# Mutating a minibinder against a CopG domain protein

The target is a ribbon-helix-helix protein CopG domain-containing protein.

Target sequence: MPKQTTIRLPIELTQSVDELAERLGFSRSDIIKTAILRYLLTDRLNDFNETTVGSGNFVRTVIYLNDNLKGYLKQLSSATNTSINALIIYATLKTCDHYSKLLTELGL

Starting binder sequence: SNAEKRRMARQLQSYIREAMEEFKGNPAVVSSLQNYLDLAKEMEAFPEKYEEDEIDDLARDVRAFVRFERAAAAQ

Here is the predicted structure of the unmutated complex.
């Protein structure tokens, strides 16, 4: 059963997500869920660092996660001693960086 | 339960208020802590809008933020 999950994204990251979403015809939520699928459904977080921890300058945004995916993220959060929110910020940063570079390479 | 969620939110608020006193000479840090405090107050006021894991997740973020700011203050 999908449940509403509210996350806190840094303001600058939210701007990057919204720009990417516009370029791709996606919603903000679509970008974030893509990020989860691409970077958090693995047993490795090779370049995670504390700079992905949220700050007080955040935008609240909503995504819908089913019980299976939410449960996996809770396990990952416990195993890494890192909030689900910080893991999502990490994945979203990686996704924005990847697709921004890809679109630049392809879009000229 | 809502009672447990309220307890968790109140405990987090207490932690944030102690951190605000610790960093009272740093307006930027206090401003960030105030934003966290506002959310923790909302979770106490409307526990039915949040899950226990969301409150725990916020608490982890706040503790990480405070650890980072303590380290920055110490060099």
């Amino acid at each position: 059963m999908p449940k509403q999950t509210t996350i806190r994204l840094p303001i600058e990251l939210t701007q990057s997500v919204d720009e990417l979403a516009e370029r791709l015809g996606f919603s903000r939520s679509d970008i974030i869920k893509t990020a989860i699928l691409r970077y958090l459904l693995t047993d490795r977080l090779n370049d995670f660092n504390e700079t992905t921890v949220g700050s007080g300058n955040f935008v609240r945004t909503v995504i819908y996660l089913n019980d299976n995916l939410k449960g996996y993220l809770k396990q990952l959060s416990s195993a890494t001693n890192t909030s689900i929110n910080a893991l999502i910020i990490y994945a979203t940063l990686k996704t924005c960086d990847h697709y921004s570079k890809l679109l630049t390479e392809l879009g000229l | 339960s809502n009672a447990e969620k309220r307890r968790m939110a109140r405990q987090l608020q207490s932690y944030i208020r102690e951190a605000m006193e610790e960093f009272k000479g740093n307006p930027a840090v206090v401003s960030s802590l105030q934003n966290y405090l506002d959310l923790a107050k909302e979770m106490e006021a409307f526990p039915e809008k949040y899950e226990e894991d969301e409150i725990d997740d916020l608490a982890r973020d706040v503790r990480a933020f405070v650890r980072f700011e303590r380290a920055a203050a110490a060099q």

All structures and binding outcomes here are computed predictions, not measurements.

## R60E + F65L

Does R60E + F65L do anything to binding at all?

Prediction: Yes, it weakens it greatly. On binder helix 3, R60 rests against target S83 and F65 grazes target G54. The variant has no reliable pose, and neither mutation can be blamed alone. The starting sequence remains the working design.

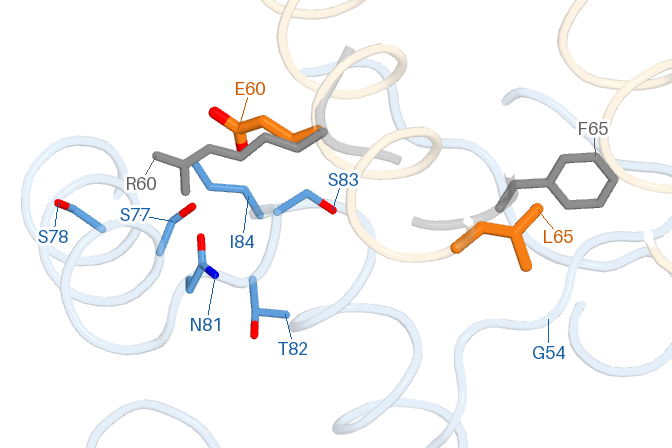
R60E + F65L, with old side chains gray, new ones orange and target residues, including G54 and S83, blue. The close-ups each come from a single predicted structure, whose polar contacts are dashed; the text follows the consensus of the predictions, so the two can differ.

## N35S + Y50S + R60Q

What would you expect N35S + Y50S + R60Q to do to binding?

Prediction: Probably weaken it sharply. Binder N35, on helix 2, hydrogen-bonds to the target's G56 backbone, loop residue Y50 brushes target R60, and binder R60 meets target S83. Shortening all three may remove support, but the new contacts are uncertain.

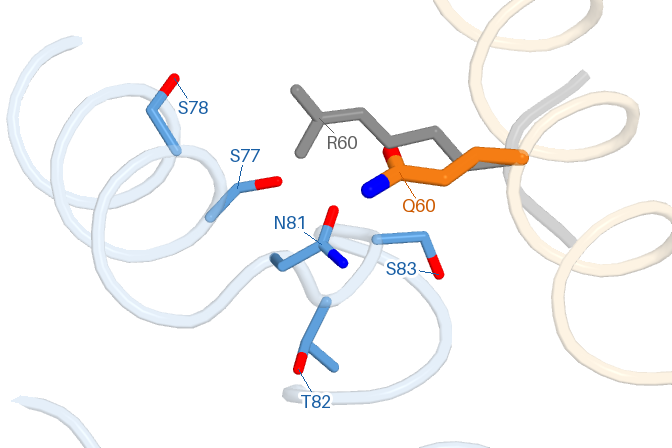
R60Q beside target N81, T82 and S83.

## L58Q

What verdict would you give L58Q?

Prediction: Unfavourable; binding goes down. L58, on binder helix 3, lies against target R8, whereas the variant cannot be placed with confidence. Leucine may suit the hydrocarbon stretch of arginine better than a polar amide does.

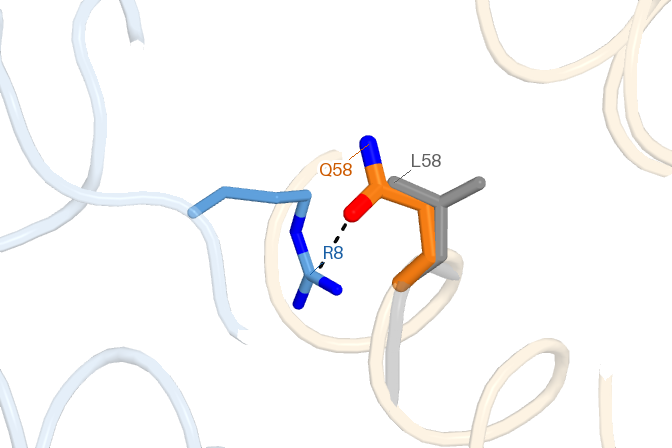
L58Q with target R8.

## N35Q

Is N35Q deleterious to binding?

Prediction: No, it is about neutral. The longer amide trades its hydrogen bond to target G56 for bonds to target N57 and the F58 backbone. The exchange appears even, and the working design stays unchanged.

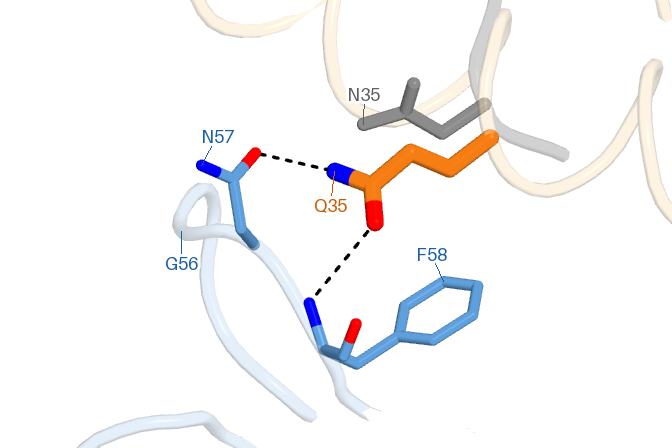
N35Q alongside target G56, N57 and F58.

## N35Q + R60M + F68L

Would you keep N35Q + R60M + F68L or drop it?

Prediction: Keep it; binding improves. Binder Q35 retains the bond to target G56 and adds N57 and F58. M60 extends its packing from target S83 to T82. On helix 3, L68 meets target E50 and T51, where phenylalanine had no lasting contact. Since N35Q alone is neutral, the gain probably needs at least one of the other mutations. This becomes the working design.

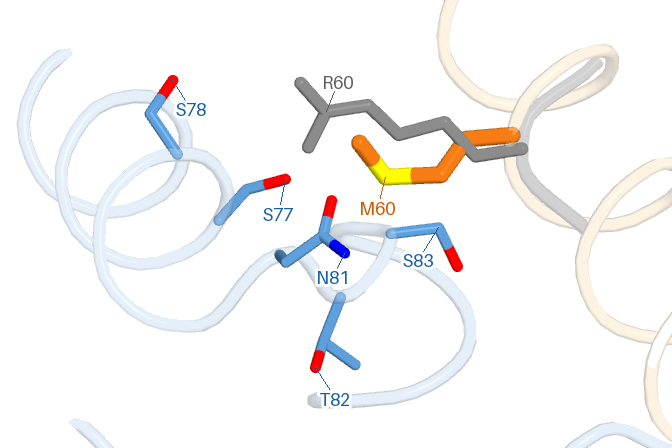
R60M near target T82 and S83.

## Y36L

Does Y36L change binding at all?

Prediction: Yes, it weakens it severely. Y36, on binder helix 2, leans on target F58; with leucine, no convincing pose emerges. This single mutation suggests that hydrophobicity cannot replace tyrosine's ring, reach or hydroxyl.

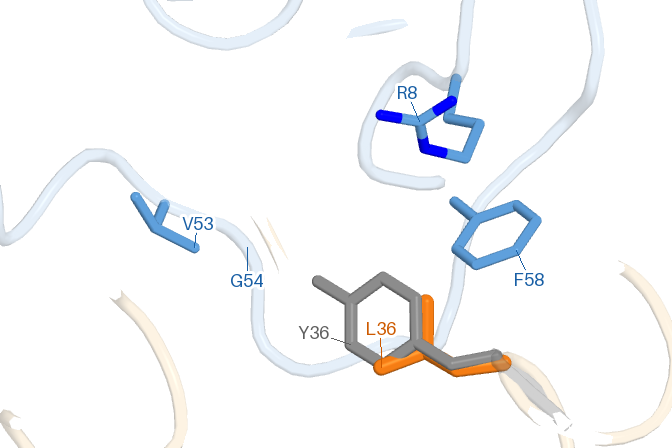
Y36L laid onto the earlier pose, near target G54 and F58.

## D61L + L68V

What do you expect from D61L + L68V?

Prediction: Probably much weaker binding. D61, on binder helix 3, forms a salt bridge with target R8 and a hydrogen bond with S83. Leucine can make neither, and valine at 68 may fall short of target E50 and T51. With the variant's placement unclear, either could be responsible.

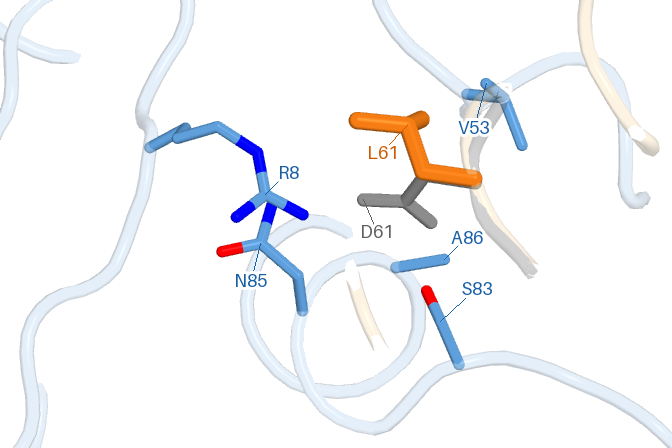
D61L on the earlier pose, with target R8 and S83.

## D57T + D61I + F65R

What is your verdict on D57T + D61I + F65R?

Prediction: Unfavourable; binding falls steeply. D57, on binder helix 3, hydrogen-bonds to the backbone of target I84 and N85, at a helix start, where carboxylates are generally welcome. The variant removes this acid and D61, puts a charge where F65 touches target S55, and finds no dependable pose. Losing the acids is a plausible cause.

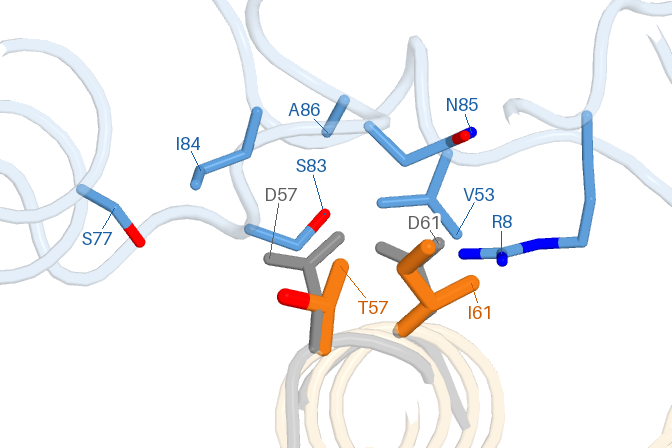
D57T + D61I on the earlier pose, among target R8, S83, I84 and N85.

## D53K + E54K + D57K

Is D53K + E54K + D57K deleterious to binding?

Prediction: Yes, strongly so. Along binder helix 3, D53 touches target K74, while E54 and D57 bond to the target backbone at T6 and at I84 and N85, respectively. The new arrangement is uncertain, but lysines cannot accept such bonds and may be repelled by target K70 and K74.

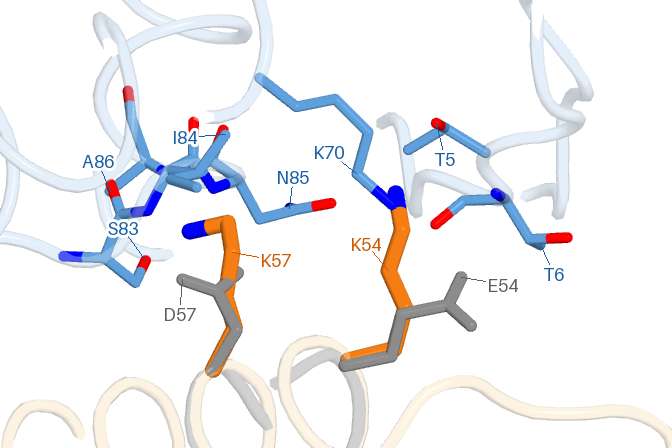
E54K + D57K on the earlier pose, near target T6, K70 and I84.

## L58P

Would you keep L58P or drop it?

Prediction: Drop it; binding suffers. Proline still touches target R8, although binder L39 no longer does. Binder E54 and D57 even gain salt bridges to target K70 and R8. The cost may lie in proline straining helix 3.

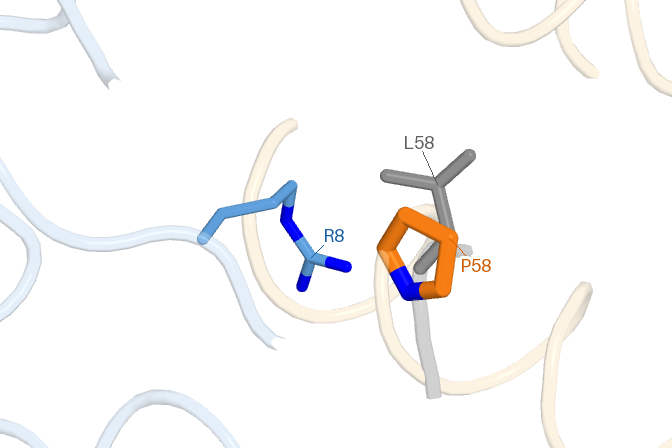
L58P beside target R8.

## A64V + A72K

Does A64V + A72K do anything to binding?

Prediction: Yes, it strengthens it. On binder helix 3, position 64 shifts from grazing target V53 to grazing E50, and 72 has no steady partner before or after. Binder D53 and D57 gain salt bridges to target K70 and R8, but the mutations' own contacts do not explain the improvement. Both enter the working design.

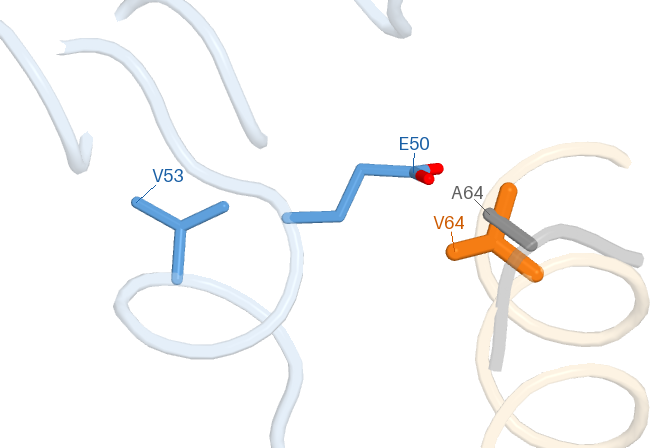
A64V with target E50 and V53.

## Y36N + E42D + D57E

How would you expect Y36N + E42D + D57E to affect binding?

Prediction: Probably weaken it. Binder position 36 exchanges contacts with target S55, G56 and F58 for a bond to the G54 backbone. The shorter D42, on helix 2, loses the salt bridge to target R60. E57 keeps its backbone bonds but not the bridge to target R8. Preserving charge may not be enough, though the tyrosine's loss confounds that reading.

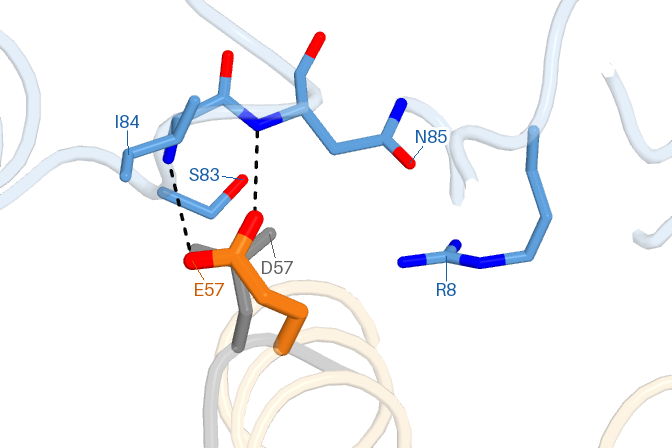
D57E among target R8, S83, I84 and N85.

## L58N

How would you judge L58N?

Prediction: Unfavourable; binding declines. Asparagine still contacts target R8, but binder D57 loses its salt bridge there. With glutamine and proline also worse, the position seems to prefer a nonpolar residue that sits comfortably in a helix.

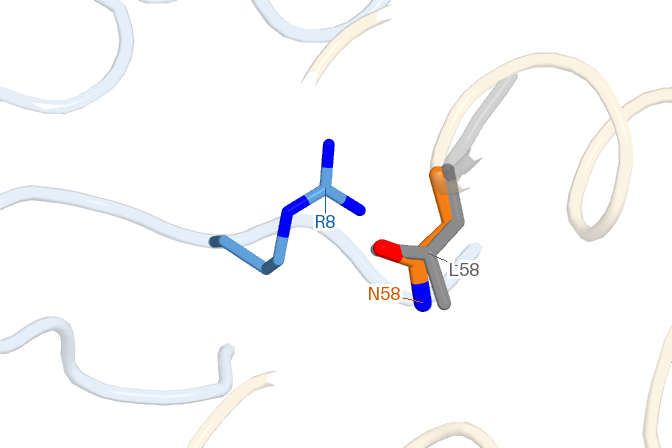
L58N next to target R8.

## R67E

Is R67E deleterious to binding?

Prediction: Yes, highly deleterious. R67, on binder helix 3, forms a salt bridge with target E50, whereas glutamate only skims target N81. Binder Q35 and Y36 also lose hold of target F58, suggesting that replacing attraction with repulsion unsettles the wider interface.

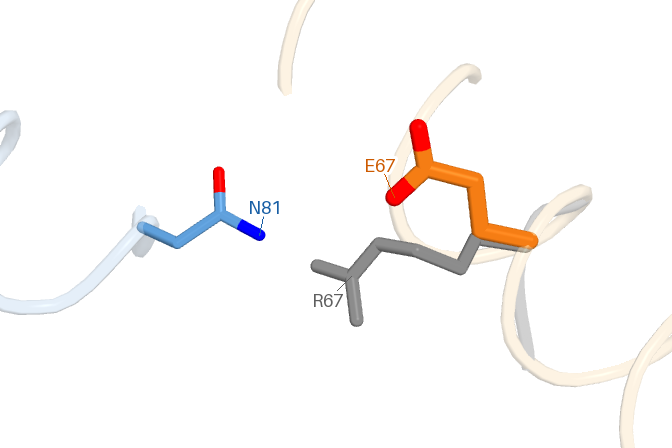
R67E near target N81, with the old binder laid onto the new pose.

## L39Y

Would you keep L39Y or drop it?

Prediction: Either way; binding hardly shifts. On binder helix 2, tyrosine lies against target R8 and R60 as leucine does, so there appears to be room for a ring. Binder D53 loses its bridge to target K70. The working design retains leucine.

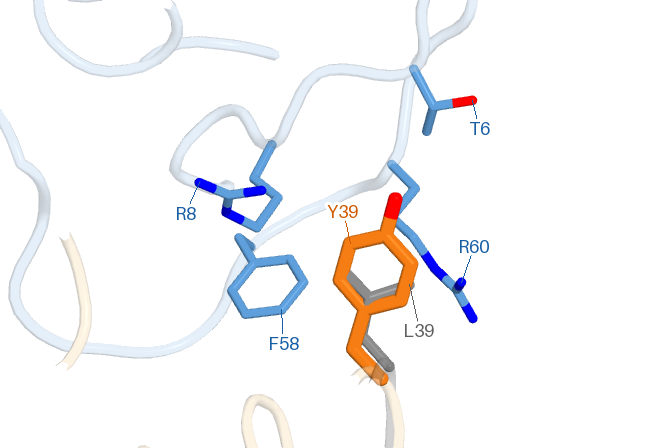
L39Y amid target T6, R8, F58 and R60.

## L39E + M60Q + R67H

Does L39E + M60Q + R67H affect binding at all?

Prediction: Yes, it weakens it. Binder E39 swaps packing against target R8 and R60 for a salt bridge to the latter, and Q60 trades target T82 for a bond to the N81 backbone. H67 loses the bridge to target E50, and binder D53 and D57 lose theirs too. The new polar contacts apparently cannot cover these losses.

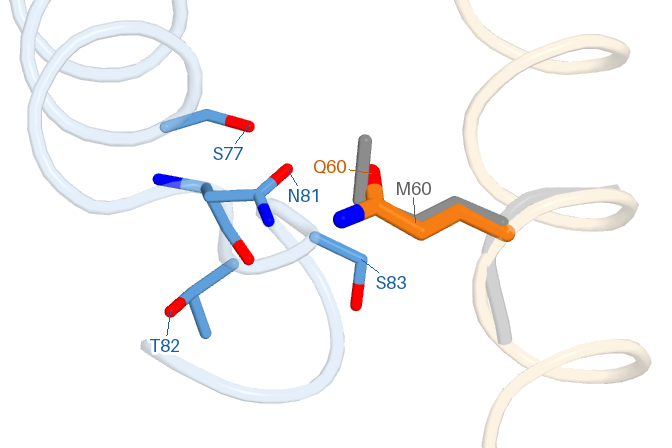
M60Q beside target N81, T82 and S83.

## L39H

What, if anything, would you expect L39H to do to binding?

Prediction: Probably nothing. Histidine preserves the packing against target R8 and R60 and adds a hydrogen bond to R8, while binder E42 and D57 lose their salt bridges. These changes may cancel, and leucine stays.

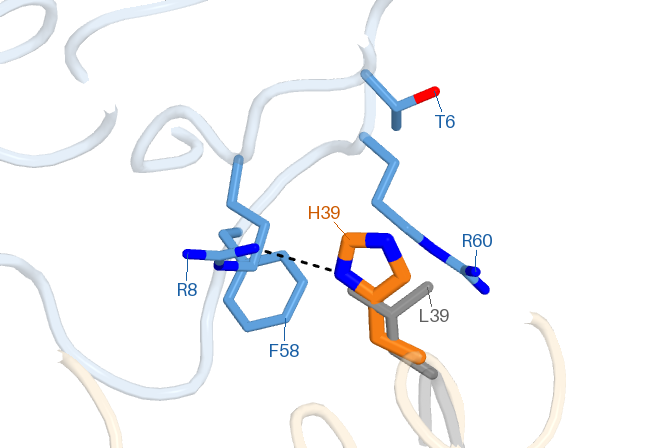
L39H with target R8 and R60.

## D53F

What verdict would you give D53F?

Prediction: Favourable; binding goes up. Binder D53 forms salt bridges with target K70 and K74. Phenylalanine instead nestles against both lysines and target T5 and I84, and binder E54 also gains contact with T5. Exposed salt bridges often contribute little, so covering this partly nonpolar patch may be worth more. The working design takes F53.

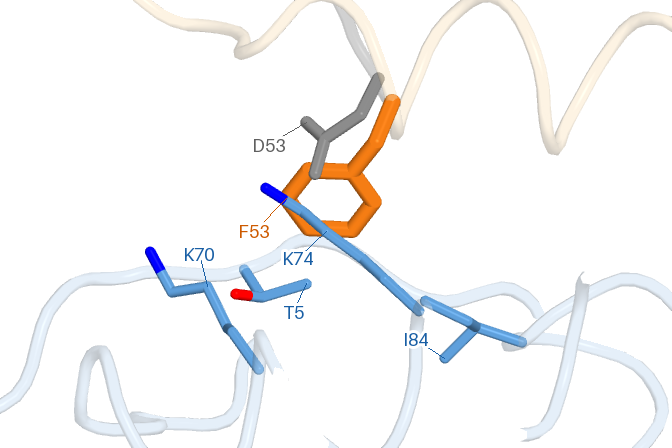
D53F among target T5, K70, K74 and I84.

## What the target wants

The best design carries N35Q + D53F + R60M + A64V + F68L + A72K. Its interface is confidently modelled, and its predicted binding is far better than the starting binder's.

Final sequence: SNAEKRRMARQLQSYIREAMEEFKGNPAVVSSLQQYLDLAKEMEAFPEKYEEFEIDDLAMDVRVFVRLERAKAAQ

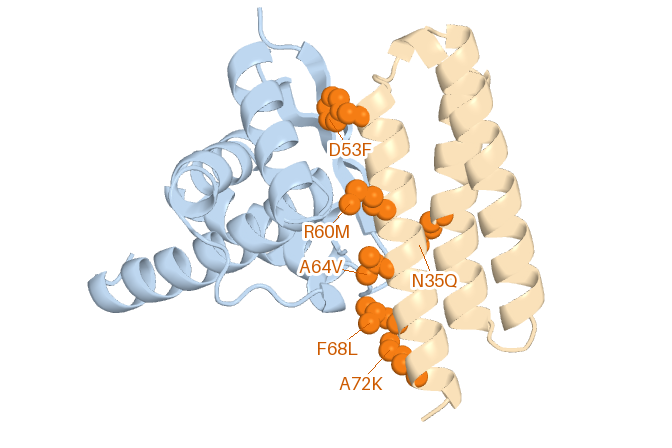
The final complex, with the target pale blue, the binder pale orange and mutated side chains as orange spheres.

On binder helix 3, the predictions favour aspartates at 57 and 61, facing target R8 and the S83 to N85 stretch, although both are only ever mutated in combination. Single mutations support leucine at 58 against target R8, arginine at 67 opposite target E50, and phenylalanine at 53 across the target's lysine patch. Binder Q35, M60 and L68 are favoured as a group, as are V64 and K72.

On binder helix 2, the predictions favour tyrosine at 36 against target F58. Position 39 accepts leucine, tyrosine or histidine, and the bridge from E42 to target R60 can be lost without obvious cost when histidine sits there.

They argue against reversing the charge at binder 67, filling the start of helix 3 with lysines, stripping its central acids, shrinking Y36, or placing an amide or proline at 58.